Fitting a nanobody to oligoribonuclease

A tryptophan sits on a strand of our target, oligoribonuclease from Actinomycetes, in a site that mixes hydrophobic and acidic residues. Facing it is a 119-residue nanobody with three binding loops, CDR1, CDR2 and CDR3.

The target: MSISSERIVWIDCEMTGLDVEDDALVEVGVLVTDADLNILGSGVEFVIKPGDESPAGALENMNDFVRSMHEASGLLPDIEHGVSMDYAQEQVLRYIKKYVPV

The starting binder: QVQLVESGGGLVQAGGTLKLSCAASGSTRGIVYMAWYRQAPGKQRELVASILKFGATNYADSVKGRFTISKDNAENTLYLRMNSLKPEDTAVYYCKATKLGGDDSYDYWGQGTQVTVSS

Predicted complex (target, then binder):
């Protein structure tokens, strides 16, 4: 089994916190690789601006630790210009469907 | 933009050890893949080791068990610890990073650092 047809989907999410009811998704990254970690396609990465689907106050109520982390990474200022959740979802699914067989 | 700067190369006796560093700076959020490549005179550049943001690693067969790739996320620094060095490991070692943005990806390369292994 030295050659693999396996596809691995790697998903990374950034959130305003870890509470499902109070926190929102603000970034998603997706990468498809083979078993040798060769990247298939270009991957996708989107900063997400929380909309009406997200808990009220998720951005404003971020604790200091999480806020400092997103400031240091450069994510925090990008959130206000992020894409919608629906757009990000559509692009992620399109990328996965292209490189992961049925 | 991402800038990659390698260091830690030099001259070492066979059987010796070196630790290479690659400092990443600039817009580093979105880097999902980093790797070390090497190129000996008259040869094609070859993958030595790679690491995903998620921690998974891959190694060329010629270096397995001797080299260890690692990354310090807080410092945005990629490392290659090279043990049991052989004259065949003599090459310029290059750092590579792949960054995602939207539906595109971008590759960045460092300038390289020379490793010379004397017999």
């Amino acid at each position: 089994m030295s050659i693999s047809s396996e596809r691995i989907v790697w998903i990374d999410c950034e959130m305003t916190g870890l509470d499902v009811e109070d926190d929102a998704l603000v970034e998603v990254g997706v990468l498809v690789t083979d078993a040798d970690l060769n990247i298939l396609g270009s991957g996708v990465e989107f900063v997400i601006k929380p909309g009406d689907e997200s808990p009220a106050g998720a951005l404003e109520n971020m604790n200091d630790f999480v806020r400092s982390m997103h400031e240091a990474s450069g994510l925090l200022p990008d959130i206000e210009h992020g894409v919608s959740m629906d757009y990000a979802q559509e692009q992620v699914l399109r990328y996965i469907k292209k490189y992961v067989p049925v | 933009q991402v800038q990659l700067v390698e260091s830690g190369g030099g001259l070492v006796q066979a059987g010796g050890t070196l630790k290479l560093s690659c400092a990443a700076s600039g817009s580093t959020r979105g880097i999902v893949y980093m790797a070390w490549y090497r190129q000996a005179p008259g040869k094609q550049r070859e993958l030595v080791a790679s690491i995903l943001k998620f921690g998974a690693t891959n190694y060329a067969d010629s270096v397995k068990g001797r080299f260890t790739i690692s990354k310090d996320n807080a410092e945005n620094t990629l490392y290659l610890r090279m043990n049991s060095l052989k004259p065949e490991d003599t090459a310029v070692y290059y750092c590579k990073a792949t960054k995602l943005g939207g539906d595109d990806s971008y590759d960045y390369w460092g300038q390289g650092t020379q490793v010379t292994v004397s017999s």

Every structure and outcome here comes from computation, not experiment. Numbering runs sequentially along each chain, without an antibody scheme. Each trial makes swaps in the best design so far and is compared with it.

In CDR3, the binder's Leu100 rests against target Leu31 and Gly43. Does p.Leu100Ser weaken or strengthen the association? It is predicted to weaken it greatly, so leucine stays. No reliable bound arrangement emerges, probably because small, polar serine cannot cover this hydrophobic spot.

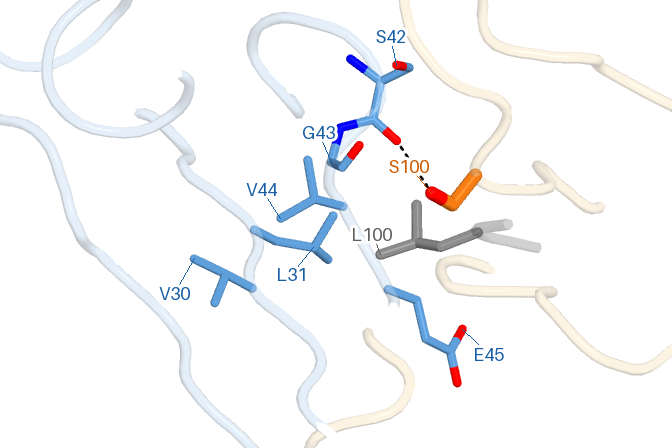
The swap p.Leu100Ser, with the old side chain gray, the new one orange, and target residues including Leu31 and Gly43 blue. Only one of the repeated predictions is pictured each time, with dashes for its possible hydrogen bonds; a bond that most other predictions lack is treated as absent in the text.

The binder's Tyr33, in CDR1, lies against target Ile39, while its Gly101, in CDR3, grazes target Glu45. Would you class p.Tyr33Arg with p.Gly101Tyr as affinity-enhancing, affinity-reducing or neutral? Strongly affinity-reducing, by prediction, and we drop both. The two positions keep their partners and CDR3 even gains contacts, so the contacts do not explain the loss.

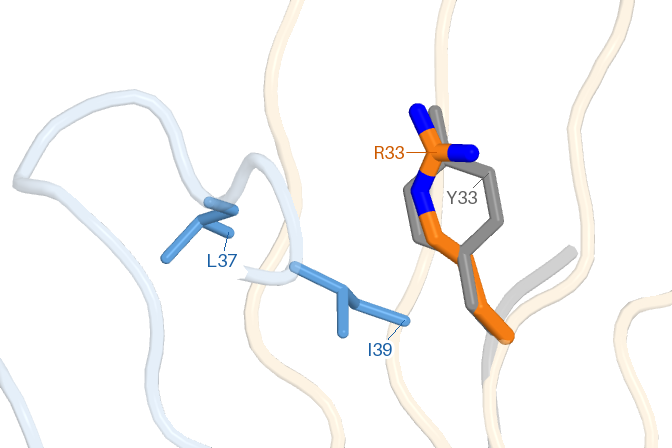
The swap p.Tyr33Arg beside target Leu37 and Ile39.

In CDR2, binder Ala56 nestles against target Trp10 and Leu37. Binder Asn58 touches target Asp36 and Leu37, hydrogen bonding to the former's backbone. Is p.Ala56Leu with p.Asn58Glu likely to harm binding? Yes, the predicted harm is severe, and neither is kept. The binder's placement becomes uncertain. Leucine may crowd the tryptophan, or glutamate may repel the aspartate.

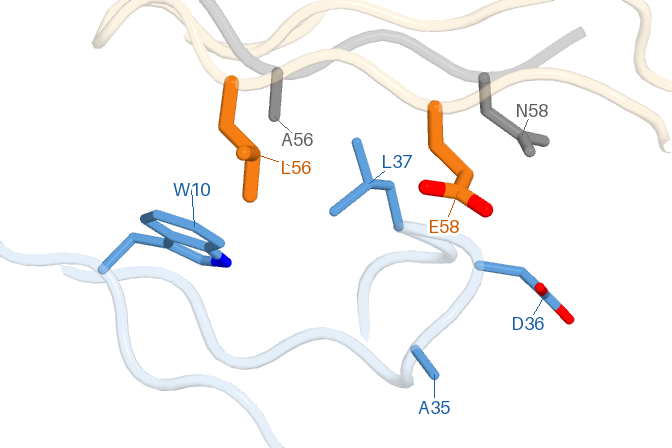
The swaps p.Ala56Leu and p.Asn58Glu near target Trp10, Asp36 and Leu37.

Also in CDR2, binder Phe54 covers target Trp10, Ile11 and Asp12. How would p.Phe54Asp change engagement? Modelled engagement weakens sharply, so we discard it. No convincing complex forms, plausibly because an aromatic surface gives way to a negative charge beside a target acid.

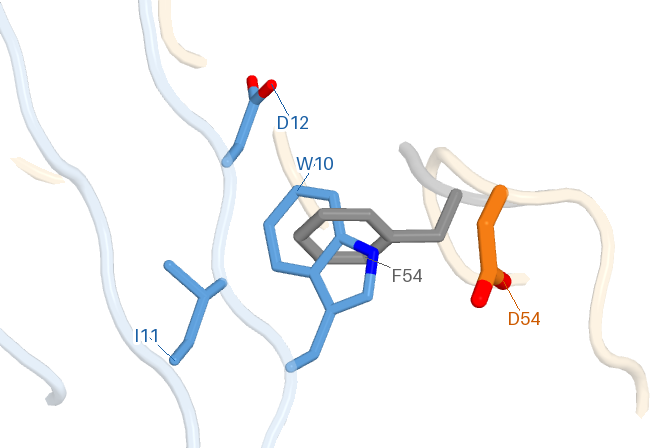
The swap p.Phe54Asp with target Trp10, Ile11 and Asp12.

Binder Arg29, in CDR1, forms salt bridges with target Glu27, Glu45 and Asp78 and leans on Ser73, Gly74 and Leu75. Binder Asp103, in CDR3, skims target Ser42, Gly43, Val44 and Phe46. Frankly, is p.Arg29Thr with p.Asp103Asn bad news? No, predicted binding is about the same, though we do not adopt the pair. The threonine hydrogen bonds to the backbone of target Ser73, and the asparagine to target Gln91. Those bonds, or shedding an acid near an acidic surface, may offset the lost bridges.

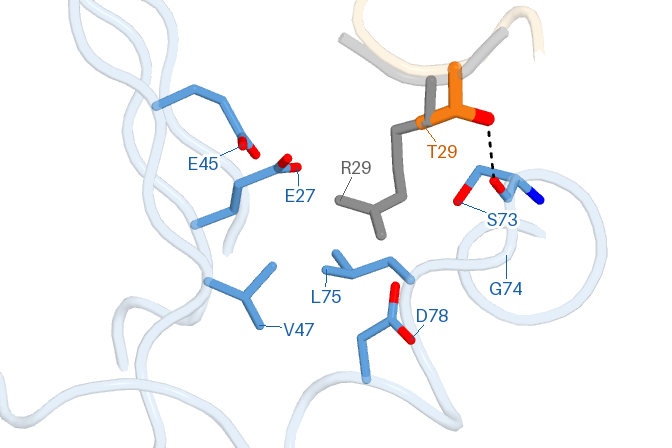
The swap p.Arg29Thr among target Glu27, Glu45, Ser73 and Asp78.

Take the binder's salt-bridging Arg29 again, along with its Leu100 on target Leu31 and Gly43. Does p.Arg29Phe with p.Leu100Gly weaken or strengthen the association? The computed association is far weaker, and both are rejected. No dependable docking remains. Phenylalanine cannot pair with acids and glycine has no side chain to bury, so either could be responsible.

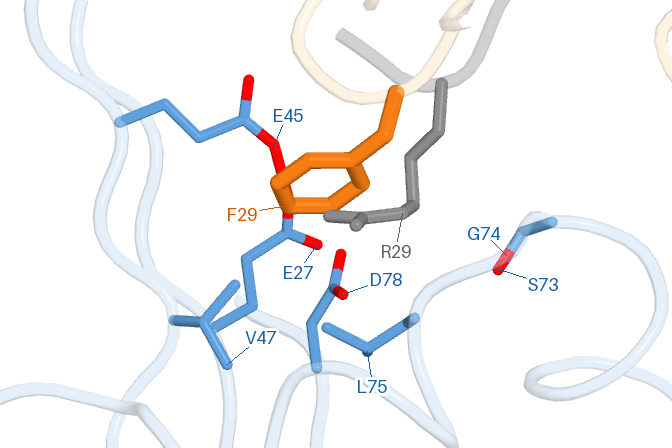
The swap p.Arg29Phe among target Glu27, Glu45 and Asp78.

Binder Ser50, in CDR2, brushes target Leu37, and binder Ser105, in CDR3, sits against target Ser42. Where would you class p.Ser50Asn with p.Ser105Thr? As affinity-reducing in the model, so the serines stay. Asparagine just reaches target Asp36 and Leu37, and threonine keeps its partner. Binder Asp103 gains a backbone hydrogen bond to target Ser42, but binder Leu100 leaves target Gly43, perhaps reflecting an unhelpful loop shift.

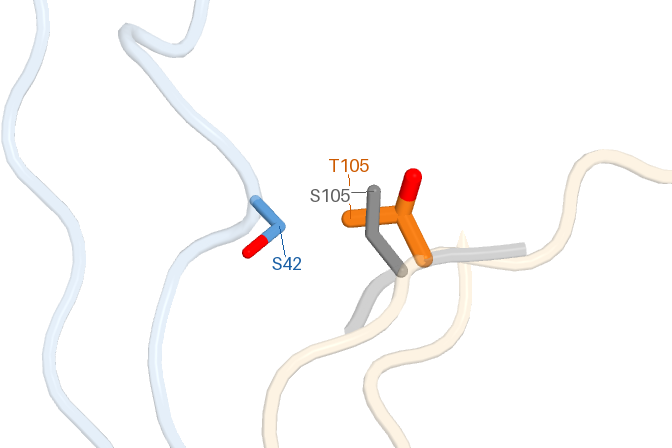
The swap p.Ser105Thr beside target Ser42.

Return to binder Tyr33, on target Ile39. Is p.Tyr33Arg alone likely to be harmful? Yes, it is predicted to be very harmful, and tyrosine stays. This time the binder cannot be placed with confidence. The swap does damage by itself, presumably because a charged side chain suits isoleucine less well than a ring does.

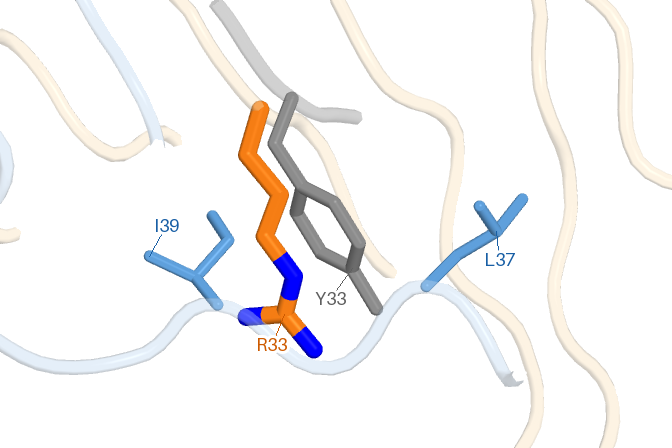
The lone swap p.Tyr33Arg with target Leu37 and Ile39.

Binder Leu100 still meets target Leu31 and Gly43. How would p.Leu100Val change engagement? It strengthens predicted engagement and gives the new best design so far. Valine lies along target Gly43, Val44 and Glu45, and binder Asp103 gains a backbone hydrogen bond to target Ser42. A shorter side chain that remains hydrophobic may let CDR3 settle against this strand.

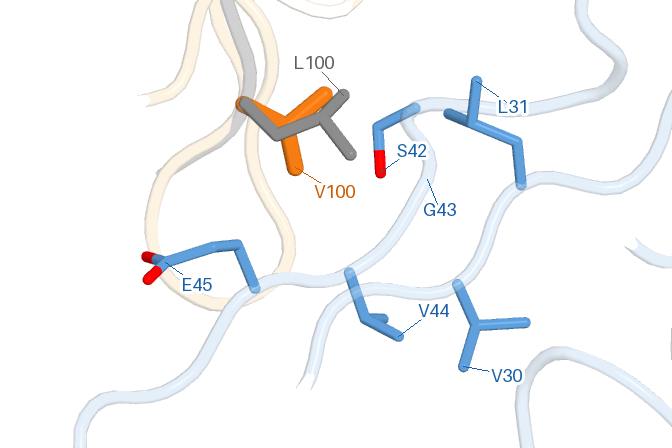
The swap p.Leu100Val with target Leu31, Gly43, Val44 and Glu45.

With valine in place, binder Arg29 holds its three target acids and bonds to the backbone of target Ser73. Honestly, is p.Arg29Thr by itself bad news? Yes, predicted binding suffers badly, so arginine stays. No trustworthy complex appears, suggesting that the salt bridges matter. Earlier, p.Asp103Asn may have compensated, although that binder also differed at position 100.

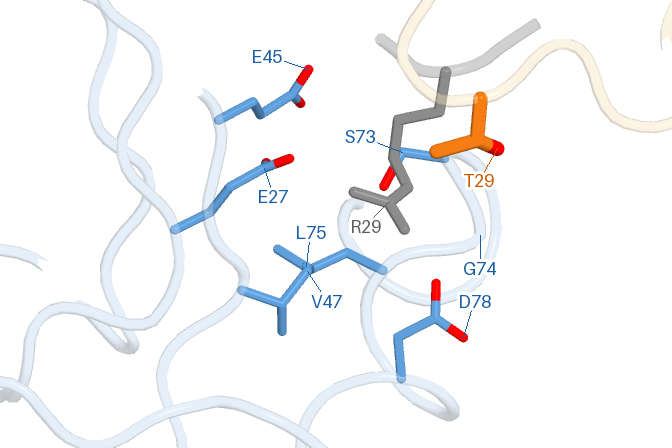
The lone swap p.Arg29Thr near target Glu27, Glu45 and Asp78.

Binder Asp103 now has its backbone hydrogen bond to target Ser42. Does p.Asp103Glu weaken or strengthen the association? Neither, to any clear degree in the prediction, and we leave it aside. Glutamate keeps that bond, reaches target Phe46 and Gln91, and hydrogen bonds to target Tyr87. The cost of partly burying a charge may cancel these gains.

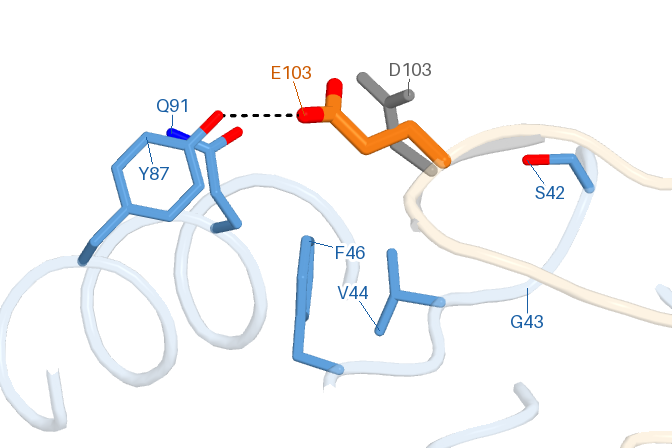
The swap p.Asp103Glu with target Ser42, Phe46, Tyr87 and Gln91.

Binder Gly102, in CDR3, bonds backbone to backbone with target Glu45, while binder Tyr33 covers target Ile39. Is p.Tyr33Val with p.Gly102Tyr affinity-enhancing, affinity-reducing or neutral? Heavily affinity-reducing, as computed, so both go. The model finds no secure fit. Valine may cover too little, or tyrosine may strain a loop that needs glycine's flexibility.

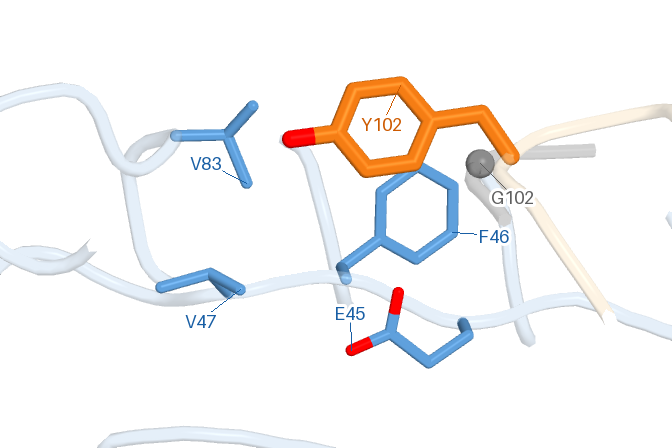
The swap p.Gly102Tyr near target Glu45, Phe46 and Val47.

Binder Thr57, in CDR2, hardly reaches target Leu37, and binder Asp103 bonds to target Ser42. Is p.Thr57Ser with p.Asp103Thr likely to harm binding? No, a benefit is predicted, and both carry forward. Serine stays peripheral, while the new threonine keeps the backbone bond and meets target Phe46. Packing without a charge may help, but neither swap is tested alone.

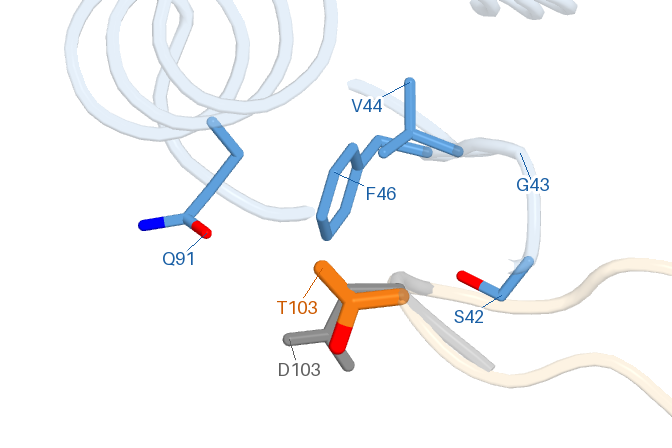
The swap p.Asp103Thr with target Ser42 and Phe46.

Binder Phe54 spans target Trp10, Ile11 and Asp12, and binder Ser57 grazes target Leu37. How would p.Phe54Trp with p.Ser57Thr change engagement? Modelled engagement strengthens, and we keep both. Tryptophan retains the old partners, adds target Leu31 and hydrogen bonds to the backbone of target Ile11. Elsewhere, binder Arg29 regains its bond to target Ser73, and binder Thr98 its contact with target Ile39. The larger ring, with its NH donor, is a plausible cause, though the restored threonine, still peripheral, could contribute.

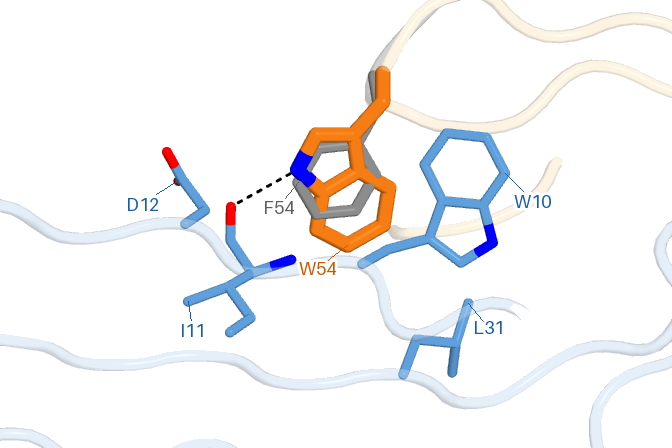
The swap p.Phe54Trp with target Trp10, Ile11, Asp12 and Leu31.

Binder Ser50 lightly meets target Leu37, and binder Ala56 touches both that leucine and target Trp10. Plainly, is p.Ser50Lys with p.Ala56Pro bad news? No, the prediction is roughly neutral, and the best design so far stands. Proline keeps alanine's partners, while lysine hydrogen bonds to target Asn38 and the backbones of Asp36 and Leu37. But binder Asn58 loses target Asp36 and binder Thr98 loses target Ile39, so gains and losses may balance.

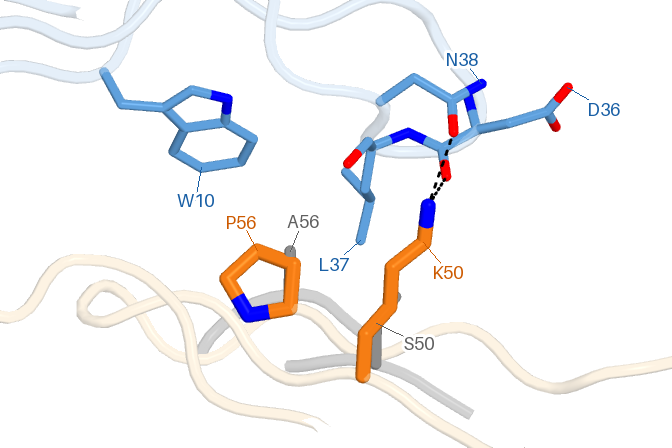
The swaps p.Ser50Lys and p.Ala56Pro with target Trp10, Asp36, Leu37 and Asn38.

In CDR2, binder Leu52 presses on target Trp10 and Leu37, and binder Lys53 forms a salt bridge with target Asp12. Does p.Leu52Ile with p.Lys53Met weaken or strengthen the association? It is predicted to weaken it, so neither stays. Isoleucine trades target Trp10 for Leu31, and methionine finds no lasting partner. Binder Arg29 and Trp54 lose their bonds to the target backbone, and binder Thr98 leaves target Ile39. The missing charge, the altered branching or both may be to blame.

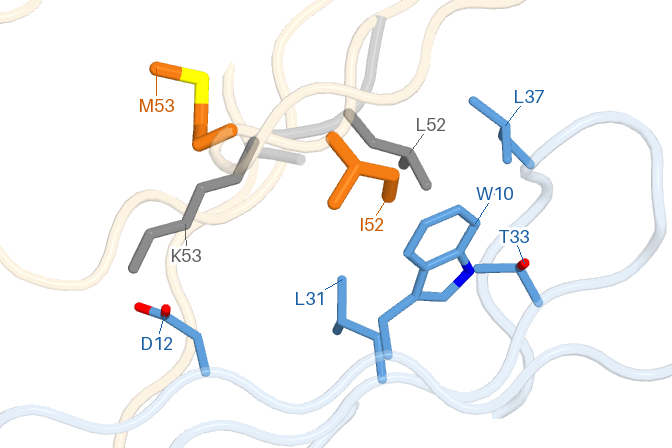
The swaps p.Leu52Ile and p.Lys53Met with target Trp10, Asp12, Leu31 and Leu37.

Consider again binder Tyr33 on target Ile39, and binder Gly102 bonded to target Glu45. How would you class p.Tyr33Ile with p.Gly102Ser? Strongly affinity-reducing, by prediction, and we keep neither. Both contacts survive, though binder Thr103 slips off target Phe46. That small change hardly explains so large a fall.

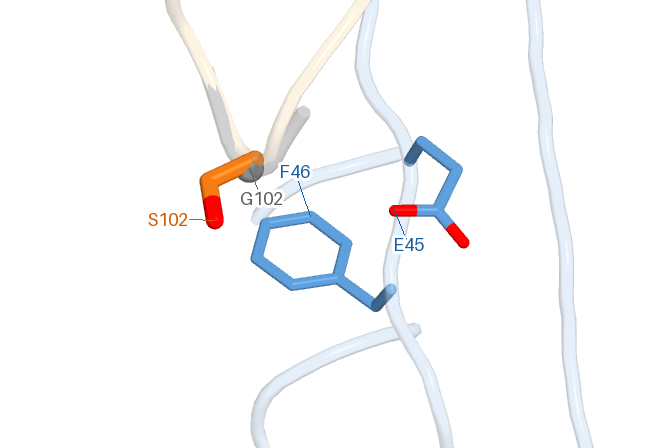
The swap p.Gly102Ser beside target Glu45 and Phe46.

The best design overall carries p.Phe54Trp, p.Leu100Val and p.Asp103Thr. Its interface is modelled with confidence, and it is predicted to bind far better than the starting nanobody.

Its sequence: QVQLVESGGGLVQAGGTLKLSCAASGSTRGIVYMAWYRQAPGKQRELVASILKWGATNYADSVKGRFTISKDNAENTLYLRMNSLKPEDTAVYYCKATKVGGTDSYDYWGQGTQVTVSS

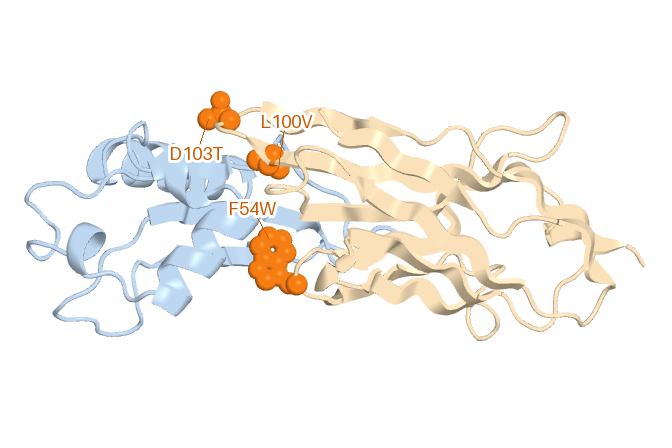
The final complex, with the target pale blue, the binder pale orange, and the side chains changed by p.Phe54Trp, p.Leu100Val and p.Asp103Thr as orange spheres.

So what does this target want? Around its Trp10, Leu31 and Leu37, the predictions favor hydrophobic cover from CDR2: a large aromatic at binder position 54, with leucine at 52 and a compact residue at 56. They favor positive charge opposite its acids, with binder Arg29 facing target Glu27, Glu45 and Asp78, and probably binder Lys53 facing target Asp12. Over target Ile39, they favor keeping binder Tyr33. Along target Ser42 to Phe46, the preferred CDR3 has hydrophobic valine at 100, glycine at 102 and uncharged threonine at 103, though the evidence for the last two comes from paired swaps.

The predictions argue against aspartate at binder position 54, arginine at 33 and serine at 100. They also caution against chasing extra contacts, which may bring nothing when they bury a charge or displace a neighbor.